Biochemist: How does a nanobody grip a site made largely of methionines, leucines and phenylalanines, with acidic side chains alongside? That is the problem posed by this bacterial EthD domain-containing protein.

The target sequence is MIKLIMCLHRRADITREAFQDYWQNSHGPFFMKNAAVMRTQKYVQSHTLSSPLNESMRQSRSMAEEFDGVAEVWFESENDLMEAMGSTEMAELGPKLIEDENNFIDHSRSCAFLVEEIEF

The starting nanobody is QVQLVESGGRLVQTGGSLRLSCAASGDLSSIDLLGWFRQAPGKEREFVAAISVRSGRTYYADSVAGRFTISRDNAKNTVALQMNSLKPEDTAIYYCAAFDIRSPLTATIYWGQGTQVTVSS

Computed backbone of the complex, before any changes:
């Protein structure tokens, strides 16, 4: 099993609260409705808290700005992801997914990567 | 614009071997993966193999792992699929594909016209 991590920054013209509301209440349901097409095994949204601890951690370690949220998407394998990306259904879904992401995500400040989990 | 031209599809017997080739041309600067998909009559198109343009890492569907090998000739912008131990189930039209990955889950995919592979018993 592999996982896609998406670290997200919001569009400059919306608040974190507006970003998180759209993500949870519009994008999330849309994503889950199409989970089978994407071969998604599990989907989790981690919404960044408005906590003074975030600033303290950033300052104490000279860290970069926190993201507005993190999405985690599990797939059975990279091969399953390749199969989904090349499917006929994904050819129709893909443009709609990108369009919906553009409603709240600043992709130029966001990043995405595949991981393998090691549990201790 | 990306253009893909496949060659090498033909009739072979069970247990035989066949090599497919795909020539890629046009503006390849945004292409992240080159690969092969196949479609049998009455079935959906399925993934076969891919190779990363940047790293050379290869990916194989479980149904072909250990039997098929994908390779790339960077100098000629060609990708090849060596198919060994062919089975009747491998009968399909084989399509070359080039992926311009637009987001982690979506890509613009350029397709070739396909080449027929038929494996007889």

Structural biologist: All the structures and binding changes here are calculated, not measured. Numbering runs sequentially along each chain, with no antibody scheme. The nanobody's CDR3 reaches between target helices to the strands, while its other contacts lie along the helix running from target Glu78 to Gly86. Each mutant is compared with the reference, the best design so far.

Biochemist: What happens with Arg57→Trp and Tyr59→Gln in CDR2?

Structural biologist: Predicted affinity increases, and this becomes the reference. Arg57 loses its salt bridge to target Glu78, which tryptophan only grazes. Gln59 trades tyrosine's packing on Glu78 for a hydrogen bond to target Asn79. The salt bridge seems dispensable, though neither swap can take sole credit.

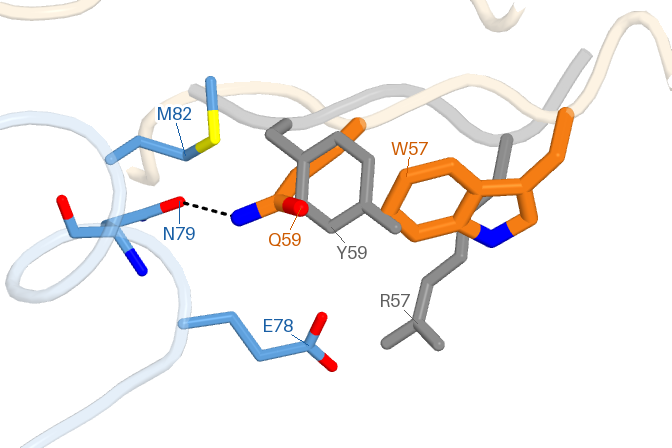
Arg57→Trp and Tyr59→Gln near target Glu78, Asn79 and Met82, with old side chains gray, new ones orange and target residues blue. Throughout, dashed lines are the polar contacts of just the one model drawn; the text follows the consensus of the predictions, so the two can differ.

Biochemist: And Arg102→Leu with Leu105→Ile, in CDR3?

Structural biologist: The calculation strongly disfavors them. Leu102 meets target Ile98, as arginine does. Leu105 sits among target Leu4, Phe31, Phe75 and Leu97, and isoleucine exchanges the Leu4 contact for Leu81. The pocket may be sensitive to shape, but either swap could be responsible.

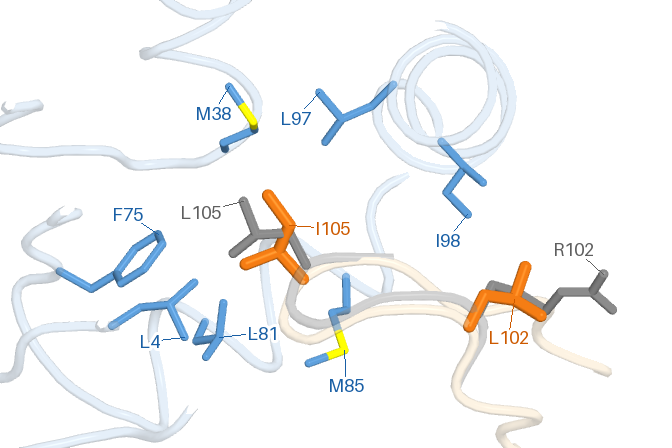
Arg102→Leu and Leu105→Ile with target Leu4, Phe75, Leu97, Ile98 and nearby residues.

Biochemist: What about Gln59→Leu?

Structural biologist: Predicted binding is stronger, so leucine joins the reference. The hydrogen bond to target Asn79 gives way to packing against Glu78. Glutamate has a nonpolar stem, and covering it may be worth more than a hydrogen bond that competes with water.

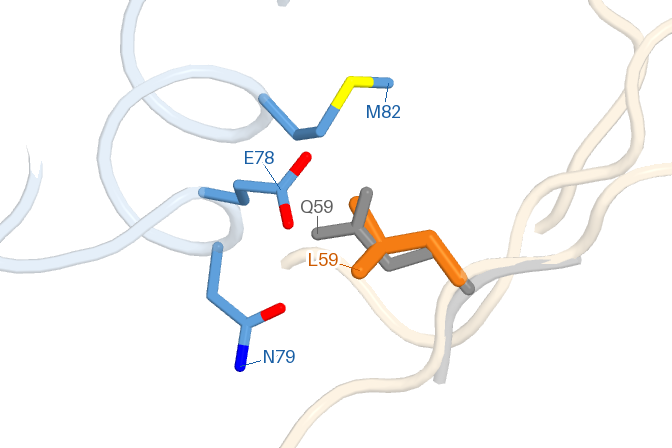
Gln59→Leu beside target Glu78, Asn79 and Met82.

Biochemist: How does Leu105→Ile fare alone?

Structural biologist: Predicted affinity decreases. Isoleucine keeps target Phe75 and Leu97 and picks up Met38, Leu81 and Met90, but loses Leu4 and Phe31. Branching closer to the backbone probably gives it a poorer fit, despite being leucine's isomer.

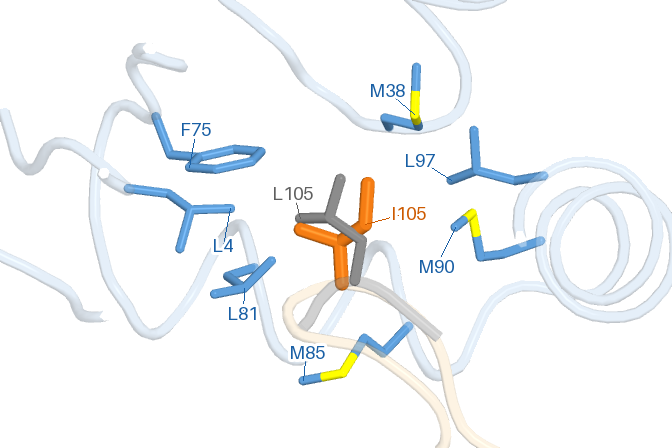
Leu105→Ile amid target Leu4, Met38, Phe75, Leu81, Met90 and Leu97.

Biochemist: And Phe99→Val in CDR3?

Structural biologist: That is predicted to be damaging. The ring rests on target Met82 and Met85, whereas valine makes no lasting contact. Nanobody Ile109 also leaves target Gly86, although nanobody Thr106 gains Leu97. Methionine packs well against aromatic rings, and valine is presumably too short to substitute.

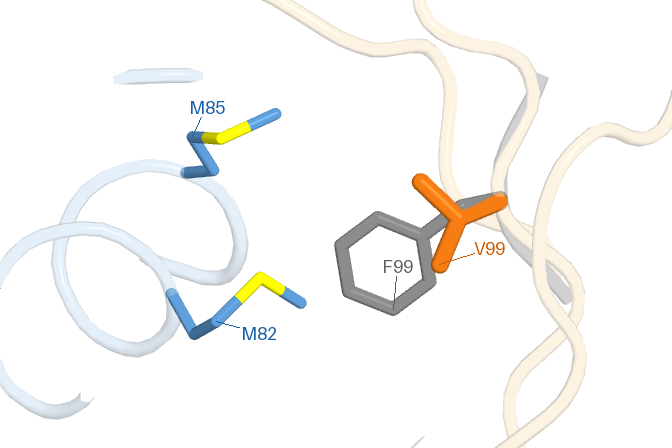
Phe99→Val next to target Met82 and Met85.

Biochemist: What does Ser103→Arg do in that loop?

Structural biologist: Predicted binding is much weaker. Arginine keeps serine's contact with target Ile98, adding a salt bridge to target Glu101 and hydrogen bonds to Asn102 and His107. However, nanobody Leu105 loses target Leu97, and nanobody Thr106 loses Met90. Accommodating the long side chain may unseat the loop's packing.

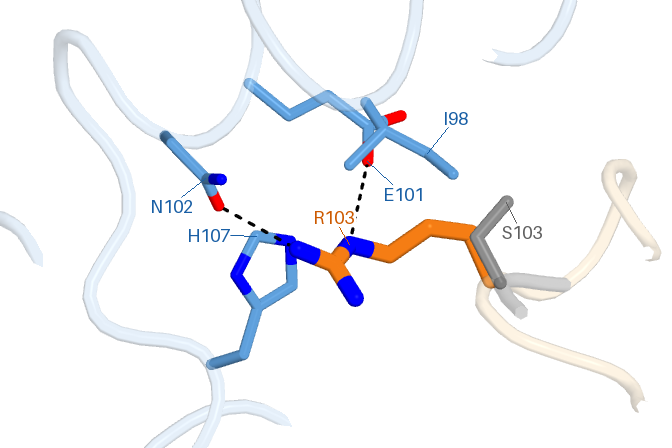
Ser103→Arg with target Ile98, Glu101, Asn102 and His107.

Biochemist: Suppose the original residue returns, with Leu59→Tyr?

Structural biologist: The calculation disfavors it. Both side chains lie against target Glu78, and nanobody Arg102 loses its contact with target Ile98. The local contacts don't explain the preference for leucine.

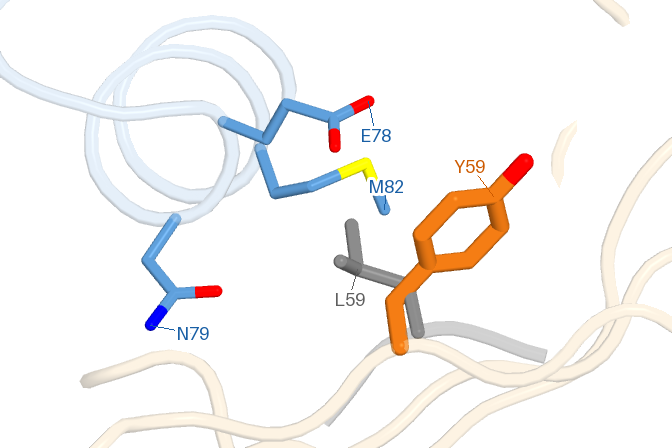
Leu59→Tyr beside target Glu78, Asn79 and Met82.

Biochemist: What about Thr106→Tyr and Ile109→Tyr, both in CDR3?

Structural biologist: Predicted affinity decreases sharply. Tyr106 retains target Met90 and Gly94 and adds Pro95 and Ile98. Tyr109 retains target Gly86, adds Met85 and hydrogen-bonds to the Met82 backbone. Nanobody Arg102 loses target Ile98. Despite the added contacts, one or both rings may be too bulky for the close approach that helical glycines allow.

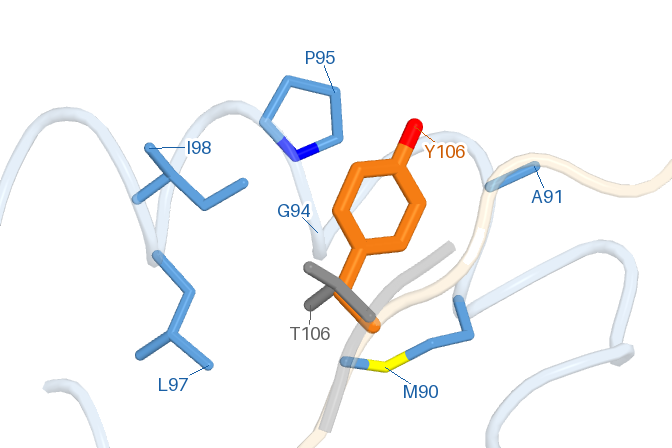
Thr106→Tyr against target Met90, Gly94, Pro95 and Ile98.

Biochemist: And Leu33→Ile in CDR1, with Arg102→Ser?

Structural biologist: Together they make predicted binding weaker. Position 33 now hardly reaches target Met82, and position 102 only brushes target Ile98. Nanobody Thr106 shifts from target Met90 to Ile98. Both swaps thin the packing, so either could contribute.

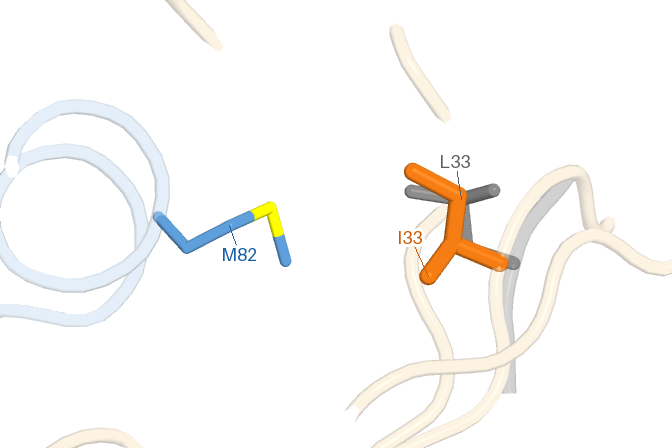
Leu33→Ile next to target Met82.

Biochemist: How about Arg102→Pro with Leu105→Val?

Structural biologist: They are predicted to be severely damaging. Proline still meets target Ile98, but valine keeps only Phe75 of leucine's partners, and nanobody Ile109 loses target Gly86. An underfilled pocket is a plausible cause, though proline could also constrain the loop.

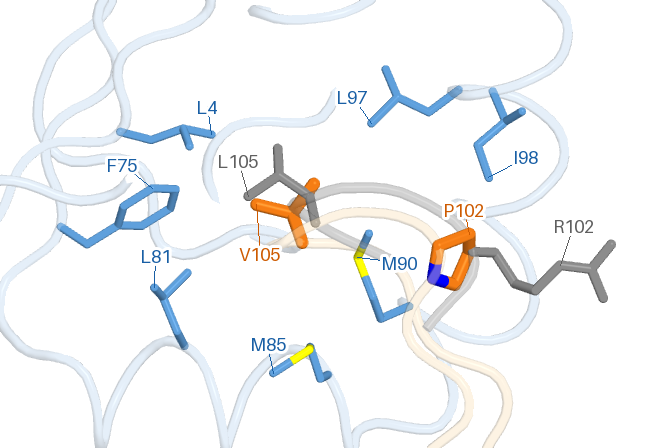
Arg102→Pro and Leu105→Val with target Leu4, Phe75, Leu97 and Ile98.

Biochemist: What happens with Leu59→Lys?

Structural biologist: It is heavily disfavored by the calculation. Lysine packs against target Glu78, as leucine does, and forms a salt bridge with it. Another bridge appears between nanobody Glu44 and target Arg39. The contacts don't account for the loss, though the cost of stripping water from lysine's charge might.

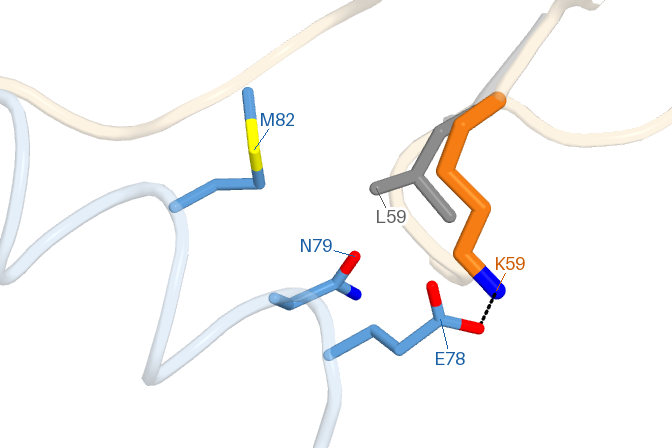
Leu59→Lys beside target Glu78, Asn79 and Met82.

Biochemist: And Trp57→Phe with Thr106→Val?

Structural biologist: The pair is predicted to be advantageous and enters the reference. Tryptophan's glancing contact with target Glu78 disappears, and phenylalanine has no persistent partner. Valine lies on target Gly94 and Ile98, where threonine meets Met90 and Gly94. Nanobody Phe99 loses target Met85. Replacing a hydroxyl with a methyl may suit this nonpolar surface, but the swaps' effects can't be separated.

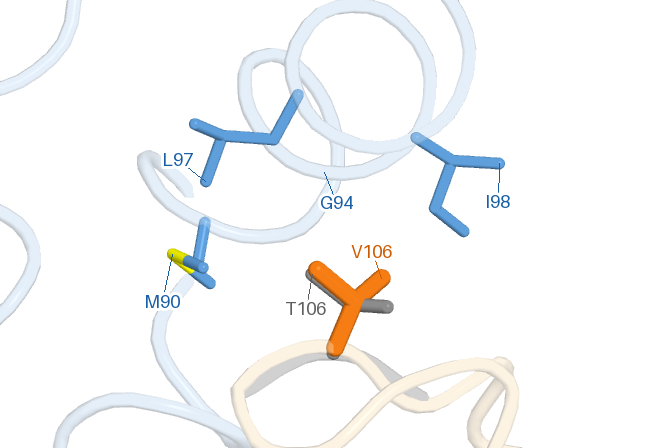
Thr106→Val near target Met90, Gly94, Leu97 and Ile98.

Biochemist: What about Leu59→Tyr now, with Ile101→Leu in CDR3?

Structural biologist: Predicted affinity falls steeply. In this reference Leu59 covers target Glu78 and Met82, whereas tyrosine only skims Glu78. Leu101 also gives up most of isoleucine's contact with target Met85. Both losses may matter.

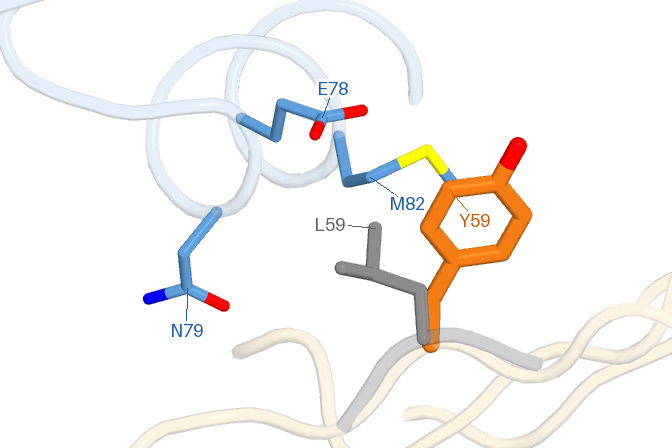
Leu59→Tyr near target Glu78, Asn79 and Met82.

Biochemist: And Ile101→Leu with its CDR3 neighbor Ala107→Val?

Structural biologist: Predicted binding is far weaker. Leu101 again scarcely reaches target Met85, while Val107 packs on it, which alanine does not do consistently. The new contact apparently fails to compensate. Ile101→Leu is suspect, but it never appears alone.

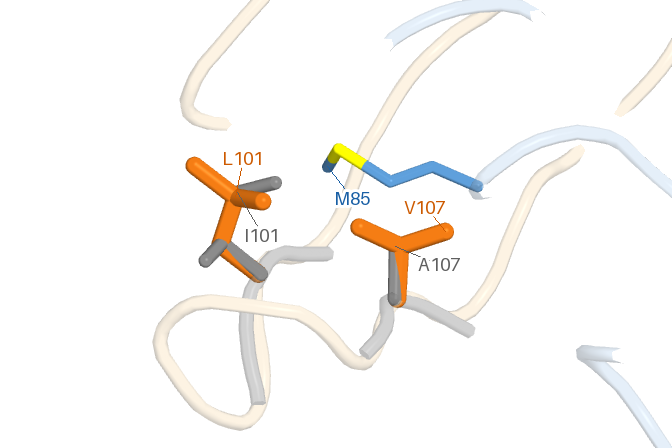
Ile101→Leu and Ala107→Val around target Met85.

Biochemist: What do Arg102→Phe and Val106→Met do?

Structural biologist: The calculation disfavors them by a wide margin. Phe102 rests on target Gly94 and Ile98, where arginine now just grazes Ile98. Met106 keeps target Gly94 and trades Ile98 for Met90 and Leu97, while nanobody Pro104 gains target Met6. Crowding around Gly94 is possible, but the contacts give no clear explanation.

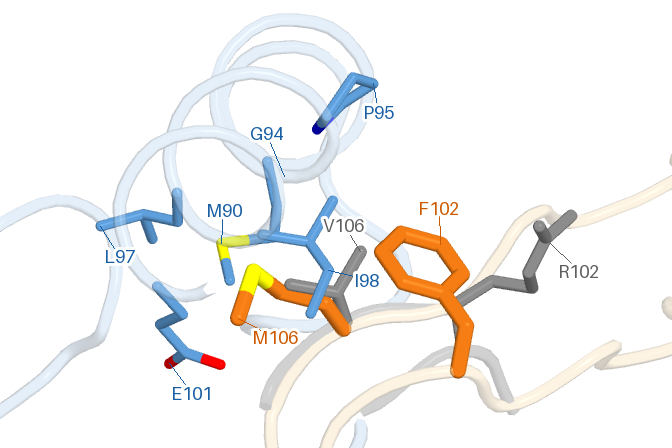
Arg102→Phe and Val106→Met near target Met90, Gly94, Leu97 and Ile98.

Biochemist: Which design comes out best overall?

Structural biologist: The one carrying Arg57→Phe, Tyr59→Leu and Thr106→Val. Its predicted binding is much stronger than the starting nanobody's, and its interface is modelled with confidence.

Its sequence is QVQLVESGGRLVQTGGSLRLSCAASGDLSSIDLLGWFRQAPGKEREFVAAISVRSGFTLYADSVAGRFTISRDNAKNTVALQMNSLKPEDTAIYYCAAFDIRSPLVATIYWGQGTQVTVSS

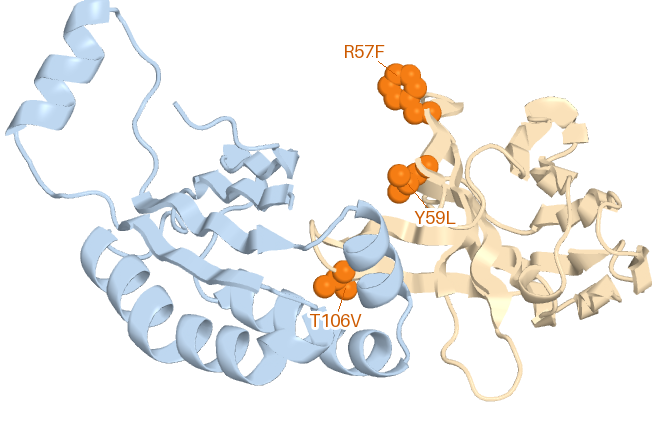
The final complex, with the target pale blue, the nanobody pale orange and side chains that differ from the start as orange spheres.

Biochemist: So what does this target want from a binder?

Structural biologist: The predictions favor closely fitted nonpolar side chains. They prefer leucine at nanobody position 105, against target Leu4, Phe31 and Phe75, a ring at 99 against target Met82, and leucine at 59 across target Glu78 and Met82. With evidence only from paired swaps, they also support a compact valine at 106, isoleucine at 101, leucine at 33 and keeping Arg102. Nanobody Pro104 and framework Phe37, Phe47 and Trp111 contribute contacts too, but remain untested.

They argue against shortening the side chain at 99, early branching at 105, replacing the small Ser103 with arginine and, more tentatively, adding bulk over target Gly86 and Gly94. Above all, they discourage chasing the target's glutamates at the expense of fit, since the new salt bridges from positions 59 and 103 both come with much weaker predicted binding.